User: The target is a bacterial XRE family transcriptional regulator: MKEWLKAQGISYRKLASSMGSSAATVCKKLNGETPWQQRDLLFFHDKFGLSSDFVLGISSDADREEVA
The starting antibody Fv is: VH: EVQLVESGGGLVQPGGSLRLSCAASGFTLTDYEMHWVRQAPGKGLEWVAYIDPEFDDTYYADSVKGRFTISADTSKNTAYLQMNSLRAEDTAVYYCAREREYQPNQAGGIEYWGQGTLVTVSS VL: DIQMTQSPSSLSASVGDRVTITCRASQSIGPWVAWYQQKPGKAPKLLIYSASKLQSGVPSRFSGSRSGTDFTLTISSLQPEDFATYYCQQDFTVFLTFGQGTKVEIK

The predicted pose of the binder on its target:
């Protein structure tokens, strides 16, 4: 997740501005110090098409289709 | 009053090095995203590098990656651009630039620019 | 790799004219565009941020607008001090990219 955002050129401050959050909070969430909330997962899905599994660190593949 | 003052430009041979300084006053460097932007003579604006001193986060244009290093010394309230392996195409006026203050749901724009410092890379 | 295609590259206008400059982004970038004015030998000056928001101290004759990936800077009534080069710039990413510039000259 963190490495993907860096490759996209999305800084903590730009992400925080888009999410309506503080840059410090976003930094803590990306470092695993603070948990993601449901609204964050919805934001990443709506804005970037990222799966919840990718954002939560369960899957390493962005936008990967789930397999039953 | 916010001011950005660049220094360290000059004439250098290809393959040489220079370090540019951007002395900031009127604000605390760690509170803002900073950029270096350059302009070759008679040409448009080209972004070079980014730093967020609070989070020690840096980004570089592909044209300078591996050759240039942006840094900040928060005790001196100064940003730097270390330029190594200089080429003729690096000849430009180099501006340091501060983004607008962070606001929720409001992005960017570079609010303050320095006066620029000229770097000439020539044999 | 967000490209900003700015047009025209130059234009000639008279004092009092309405001037329109456009930029097109190569992909969807939301409203994250800024506009700058630059006079010879000077640093750029911010005019518009977030596509349509006027920077403090900038005259109200300057305005910005967005339609999809098309962004427009408008000067409603050109003044003698407005003869300059204008740049659009995307800040959707920190990999900032600028349009090539539009030189506004005296007719």
């Amino acid at each position: 997740m963190k490495e993907w955002l860096k490759a996209q050129g999305i800084s903590y401050r730009k992400l925080a501005s888009s999410m309506g959050s503080s840059a410090a909070t976003v930094c803590k969430k990306l470092n695993g110090e603070t948990p993601w909330q449901q609204r964050d997962l919805l934001f990443f899905h709506d804005k970037f098409g990222l799966s919840s599994d990718f954002v939560l660190g369960i899957s390493s593949d962005a936008d990967r289709e789930e397999v039953a | 009053e916010v001011q950005l003052v660049e220094s360290g430009g000059g004439l250098v041979q290809p393959g040489g090095s220079l370090r540019l300084s951007c002395a900031a006053s009127g604000f605390t460097l760690t509170d803002y995203e900073m950029h270096w932007v350059r302009q070759a003579p008679g040409k448009g604006l080209e972004w070079v590098a980014y730093i967020d001193p609070e989070f020690d986060d840096t980004y570089y244009a592909d044209s300078v990656k591996g050759r240039f290093t942006i840094s900040a010394d928060t005790s001196k309230n100064t940003a730097y651009l270390q330029m190594n392996s200089l080429r003729a195409e690096d000849t430009a006026v180099y501006y340091c630039a501060r983004e607008r203050e962070y606001q929720p749901n409001q992005a960017g724009g570079i609010e303050y620019w320095g006066q620029g410092t000229l770097v000439t890379v020539s044999s | 790799d967000i490209q900003m295609t700015q047009s025209p590259s130059s234009l000639s206008a008279s004092v009092g004219d309405r001037v329109t400059i456009t930029c097109r982004a190569s992909q969807s970038i939301g409203p994250w565009v800024a506009w700058y004015q630059q006079k010879p030998g000077k640093a750029p000056k911010l005019l518009i941020y977030s596509a349509s928001k006027l920077q403090s101290g900038v005259p109200s004759r300057f305005s910005g607008s967005r339609s999809g990936t098309d962004f427009t800077l408008t000067i409603s009534s050109l003044q003698p001090e407005d003869f300059a080069t204008y740049y659009c710039q995307q800040d959707f990413t920190v990999f900032l990219t600028f349009g090539q510039g539009t030189k506004v000259e005296i007719k």
Where do they meet?

Advisor: Numbering each chain sequentially, the site covers helical target residues, including Lys6, Tyr12, Arg13, Lys14 and Ser17, and loop residues such as Gly9 and Ser11. All three heavy-chain CDRs and light-chain CDR3 take part. Every structure and binding effect here comes from prediction, not laboratory measurement.

User: Would heavy-chain Y59W be preferred over the starting design?

Advisor: Yes, it is predicted to bind better and becomes the parent, the design later candidates build on and are compared with. In CDR2, tyrosine rests against target Lys6 and Gly9. Tryptophan keeps both, reaches Ser11 and hydrogen-bonds to the Lys6 backbone. Its larger ring and NH donor seem to outweigh some lost heavy-chain CDR3 contacts.

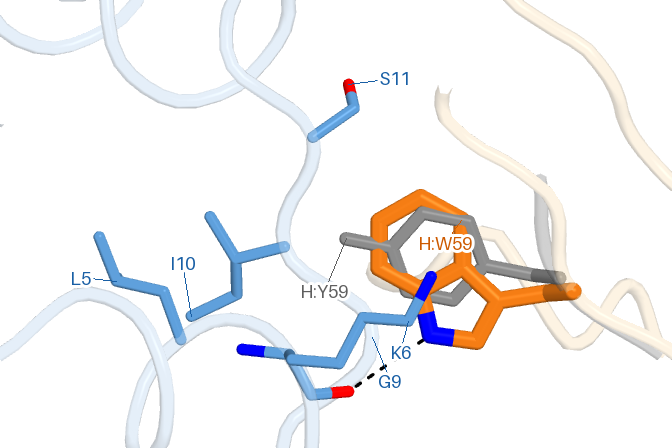
Heavy-chain Y59W, with the old side chain gray, the new one orange, and target residues including Lys6, Gly9 and Ser11 blue. Only one of the repeated predictions is pictured each time, with dashes for its possible hydrogen bonds; the text follows the consensus of the predictions, so the two can differ.

User: Is heavy-chain E33W with light-chain F95Y harmful or helpful?

Advisor: Very harmful, the prediction suggests. Heavy-chain Glu33 hydrogen-bonds to target Ser11 and lies against Arg13, while light-chain Phe95 covers Gly9. The candidate cannot be placed reliably. Trading an acid for bulk beside arginine could be responsible, but so could the added hydroxyl.

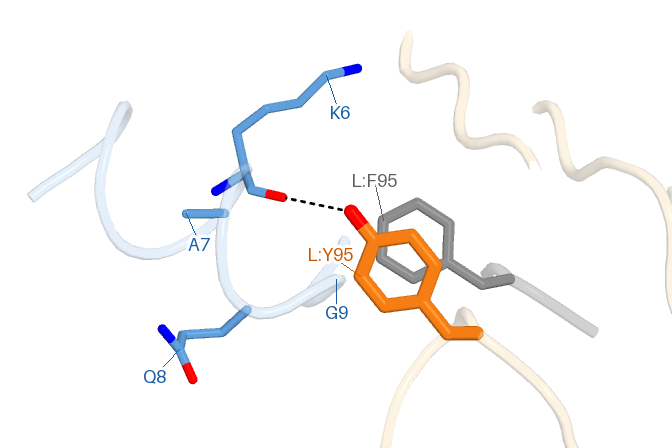
Light-chain F95Y beside target Gln8 and Gly9.

User: How does heavy-chain D52E look for binding?

Advisor: Poor; predicted binding deteriorates. Both acids form a salt bridge with target Arg13, and heavy-chain Tyr102 even gains contacts, so the contacts don't explain the decline. The longer side chain may fit less comfortably.

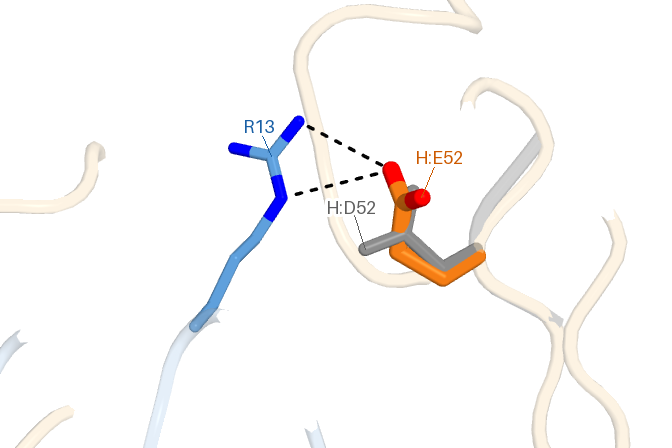
Heavy-chain D52E beside target Arg13.

User: Would heavy-chain N105Y with light-chain T93S be preferred over the parent?

Advisor: Yes, it is modelled to bind better and becomes the parent. In CDR3, heavy-chain Tyr105 keeps asparagine's backbone hydrogen bond with target Ser17 and spreads over Ser18, Met19 and Gly20. Light-chain Ser93 touches target Gly9 as threonine does. The added aromatic surface is a plausible cause, though neither replacement is tested alone.

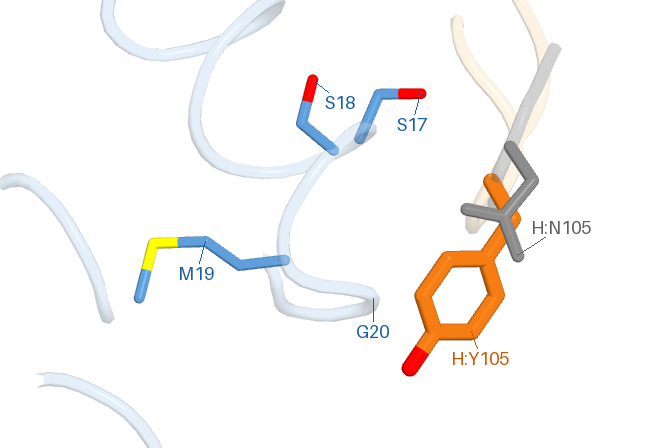
Heavy-chain N105Y beside target Ser17, Ser18, Met19 and Gly20.

User: Do heavy-chain E33D and Q103N harm or help?

Advisor: They are predicted to do great harm. Both shorten a side chain, and no dependable complex emerges. In the parent, heavy-chain Gln103 bonds to target Ser17 through its backbone, whereas Glu33 uses its side chain to reach target Ser11. Lost reach there is a reasonable but unproven suspect.

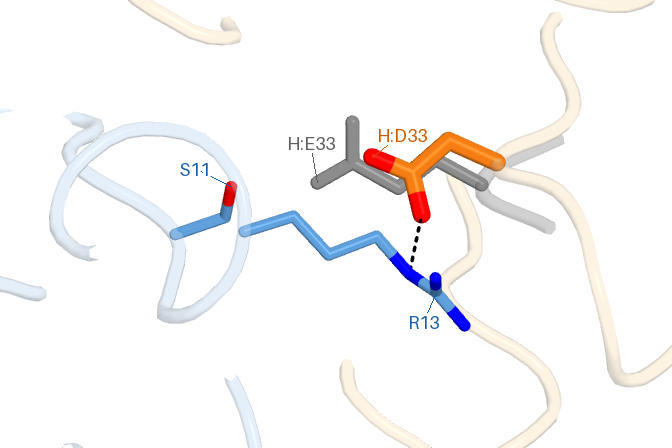
Heavy-chain E33D beside target Ser11 and Arg13.

User: What is the outlook for heavy-chain F55Y?

Advisor: Poor, with weaker computed binding. Either CDR2 ring sits against target Tyr12, Ala23 and Cys27. Elsewhere, heavy-chain Tyr105 gains a hydrogen bond to target Met19, while heavy-chain Asp31 loses one to Arg13. This largely nonpolar patch may offer the hydroxyl no partner.

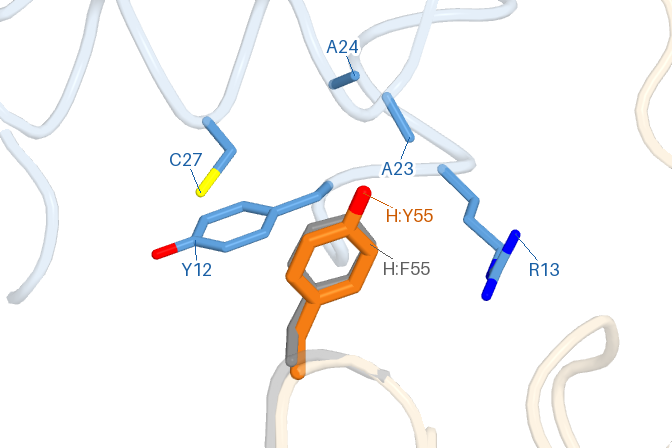
Heavy-chain F55Y beside target Tyr12, Ala23 and Cys27.

User: Would reverting with heavy-chain W59Y be preferred?

Advisor: No, the parent is predicted to bind better. Tyrosine still touches target Lys6 and Gly9, but loses Ser11 and hydrogen-bonds to the Ile10 backbone instead of Lys6. Heavy-chain Asp57 gains a salt bridge with target Lys6 and other contacts shift, apparently without making up for the smaller ring.

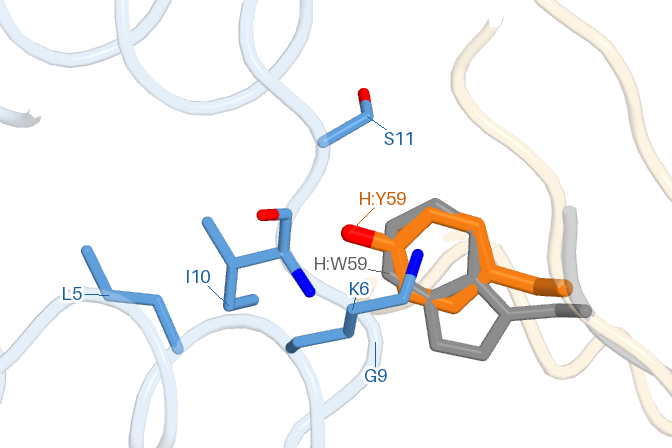
Heavy-chain W59Y beside target Lys6, Gly9, Ile10 and Ser11.

User: Is heavy-chain D52W with light-chain V94I harmful or helpful?

Advisor: Severely harmful in the model, which finds no trustworthy arrangement. Tryptophan cannot reproduce heavy-chain Asp52's salt bridge with target Arg13. Light-chain Val94 shares a backbone hydrogen bond with target Gly9 and touches Lys14, so isoleucine might crowd that spot. Their effects can't be separated.

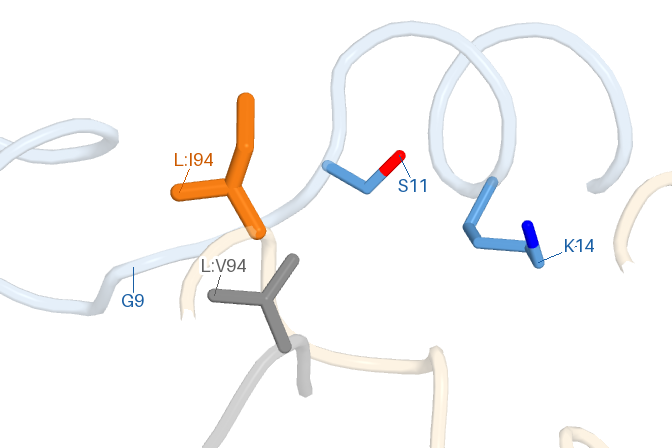
Light-chain V94I beside target Gly9, Ser11 and Lys14.

User: How do heavy-chain D57S and Q103E look together?

Advisor: Promising: predicted binding improves, and this becomes the parent. Heavy-chain Asp57 only grazes target Lys6 and Tyr12, and serine makes no consistent contact. Heavy-chain Glu103 retains glutamine's backbone bond to target Ser17. These contacts leave the gain unexplained.

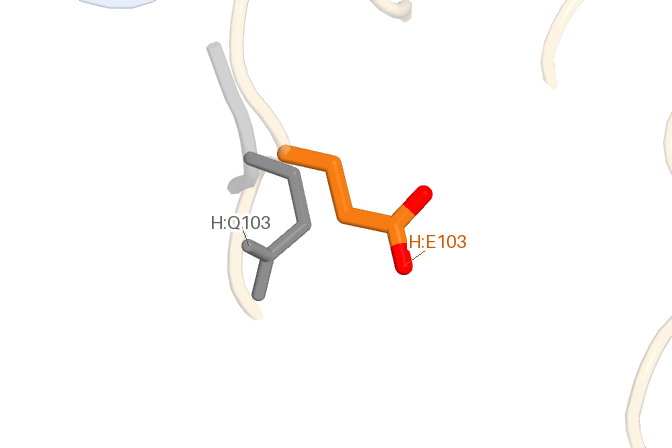
Heavy-chain Q103E, with no target residue near enough to draw.

User: Would heavy-chain T58E with W59N be preferred?

Advisor: No, the parent is expected to bind better. Heavy-chain Glu58 preserves threonine's backbone bond to target Lys6. Asparagine, however, only brushes Lys6, giving up tryptophan's hydrogen bond and its coverage of Gly9 and Ser11. That loss probably contributes.

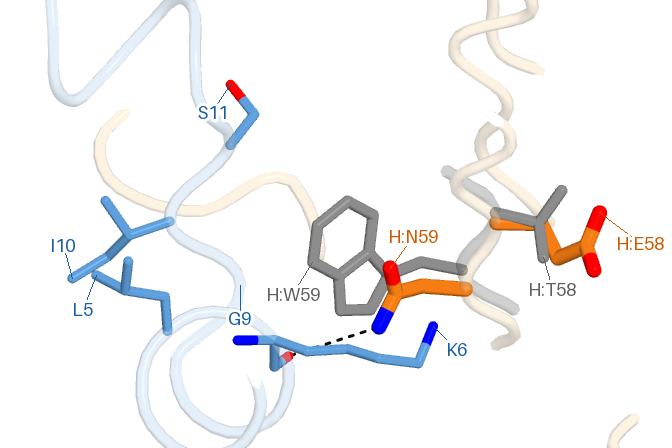
Heavy-chain W59N and T58E beside target Lys6, Gly9 and Ser11.

User: Are heavy-chain P53V and Q106V harmful or helpful?

Advisor: Neither, by prediction, so the parent stays. Heavy-chain position 53 has no lasting target contact either way, and position 106 bonds to target Ser17 through its backbone, which valine also supplies. Heavy-chain Phe55 gains contact with target Arg13, to no evident benefit.

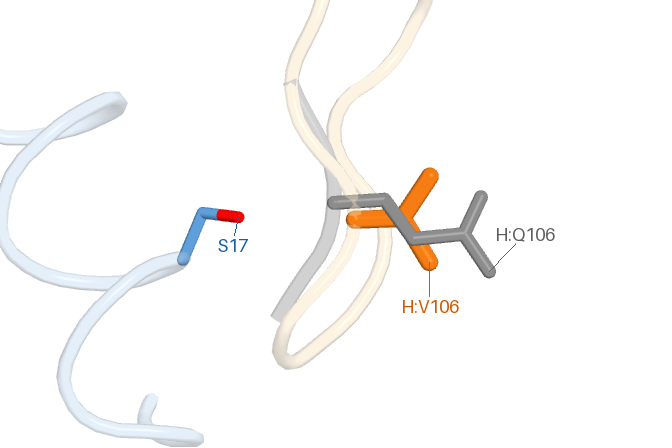
Heavy-chain Q106V beside target Ser17.

User: How does heavy-chain P53V with E54K look?

Advisor: Unremarkable, with computed binding about unchanged and the parent retained. Valine again makes no regular contact. Lysine forfeits heavy-chain Glu54's salt bridge and hardly meets target Arg13. Perhaps heavy-chain Glu33 and Asp52 already satisfy that arginine.

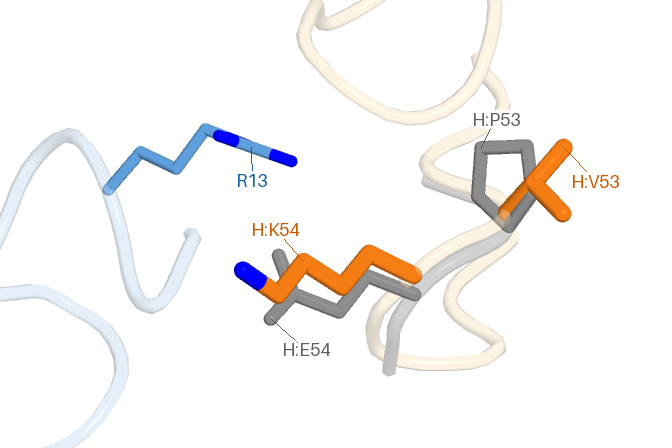
Heavy-chain E54K and P53V beside target Arg13.

User: Would heavy-chain W59F be preferred?

Advisor: No, the prediction favors the parent. Phenylalanine keeps contact with target Lys6 but loses Gly9, Ser11 and the hydrogen bond. Heavy-chain Thr58 also loses its backbone bond to Lys6. An aromatic ring alone seems insufficient; tryptophan combines breadth with a donor.

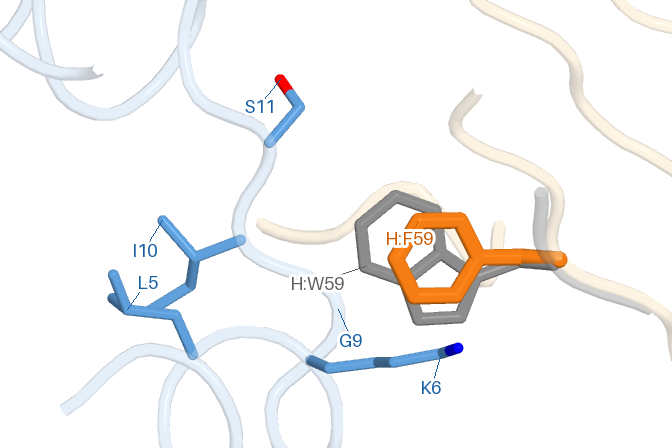
Heavy-chain W59F beside target Lys6, Gly9 and Ser11.

User: Does heavy-chain E54K with light-chain F95R harm or help?

Advisor: Neither, the model suggests, and the parent stands. The salt bridge to target Arg13 disappears again. Light-chain Arg95 gives up phenylalanine's contacts with target Gln8 and Gly9, and light-chain Ser93 loses Gly9 too. These contacts appear dispensable.

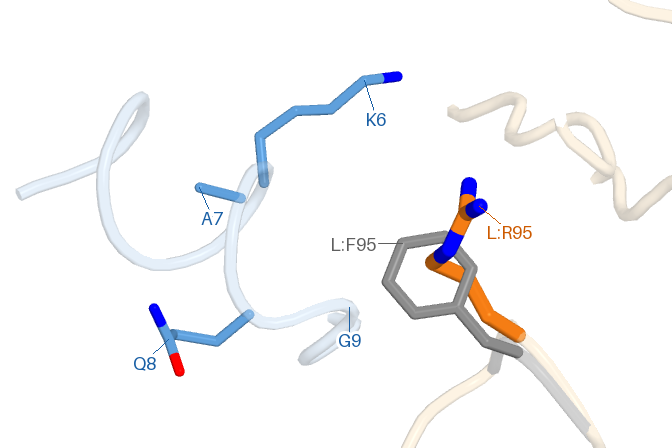
Light-chain F95R beside target Gln8 and Gly9.

User: How does heavy-chain Q106V look alone?

Advisor: Unremarkable: predicted binding is about level, so the parent remains. The backbone bond to target Ser17 persists, suggesting that the glutamine side chain adds little.

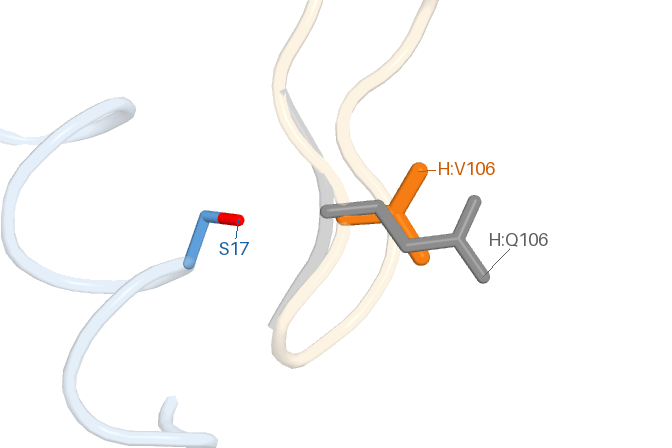
Heavy-chain Q106V beside target Ser17.

User: Would heavy-chain Y102I with light-chain S93E be preferred?

Advisor: No, the parent is predicted to bind far better. Heavy-chain Tyr102 lies along target Arg13, Lys14 and Ser17 and hydrogen-bonds to Lys14; isoleucine, lacking ring and hydroxyl, merely skims them. Light-chain Glu93 loses serine's close contact with target Gly9. Other contacts go too, including light-chain Asp91's backbone bond to target Lys14. Losing the tyrosine looks costly, but its effect isn't isolated.

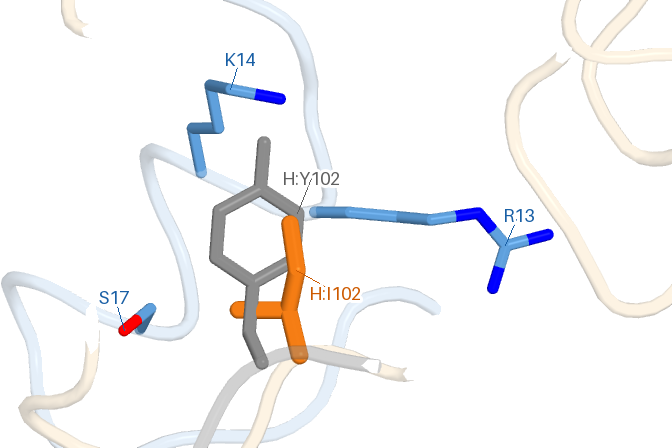
Heavy-chain Y102I beside target Arg13, Lys14 and Ser17.

User: Are heavy-chain F55M and P104T harmful or helpful?

Advisor: Very harmful, as modelled. Flexible methionine scarcely reaches target Tyr12 and Ala23 and loses phenylalanine's Cys27 contact. Heavy-chain Pro104 only brushes target Ser17; threonine reaches Gly20 but may loosen CDR3. Light-chain Phe92 gains target Phe48 while contacts with Ser11 and Lys14 are lost, hinting at a shifted fit.

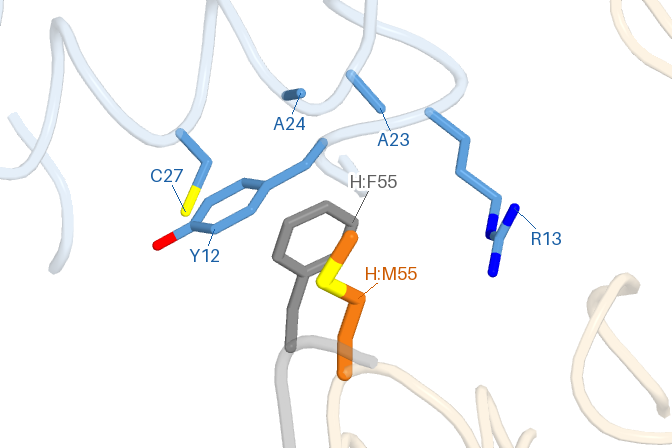
Heavy-chain F55M beside target Tyr12, Ala23 and Cys27.

User: How do heavy-chain T30A and P104D look?

Advisor: Very poor; predicted binding drops sharply. Heavy-chain Ala30 loses threonine's backbone bond to target Arg13, and heavy-chain Asp104 lacks even proline's slight contact with target Ser17. Contacts with target Ser11 and Lys14 also go. Both candidates lacking this proline fare badly, suggesting it shapes the loop, though each carries another replacement.

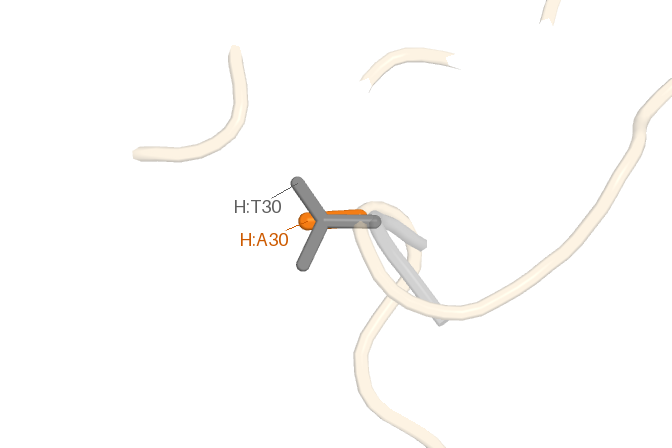
Heavy-chain T30A, with no target residue near enough to draw.

User: Which design comes out best?

Advisor: The one carrying heavy-chain Y59W, D57S, Q103E and N105Y with light-chain T93S: VH: EVQLVESGGGLVQPGGSLRLSCAASGFTLTDYEMHWVRQAPGKGLEWVAYIDPEFDSTWYADSVKGRFTISADTSKNTAYLQMNSLRAEDTAVYYCAREREYEPYQAGGIEYWGQGTLVTVSS VL: DIQMTQSPSSLSASVGDRVTITCRASQSIGPWVAWYQQKPGKAPKLLIYSASKLQSGVPSRFSGSRSGTDFTLTISSLQPEDFATYYCQQDFSVFLTFGQGTKVEIK
It is predicted to bind far better than the starting design, with moderate confidence in the modelled interface.

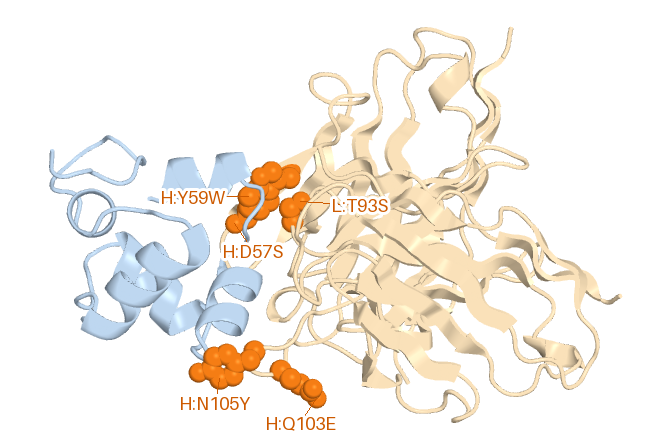
The whole final complex, target pale blue and binder pale orange, with side chains that differ from the start as orange spheres.

User: What does this target want from a binder?

Advisor: The predictions favor aromatic side chains matched to each patch. The clearest are heavy-chain Trp59 across target Lys6, Gly9 and Ser11, and heavy-chain Phe55 against target Tyr12, Ala23 and Cys27. Paired replacements also point to heavy-chain Tyr102 along target Arg13 and Lys14, and heavy-chain Tyr105 over target Ser18 to Gly20.

Around target Arg13, they favor the short acid heavy-chain Asp52 and probably the longer Glu33. Light-chain Asp91 pairs with target Lys14, and backbone bonds hold target Lys6, Gly9 and Ser17. Heavy-chain positions 53, 54 and 106 and light-chain position 95 appear tolerant.

In the heavy chain, the predictions argue against shrinking Trp59, adding a hydroxyl to Phe55 or lengthening Asp52 and, more tentatively, against replacing Glu33, Tyr102 or Pro104.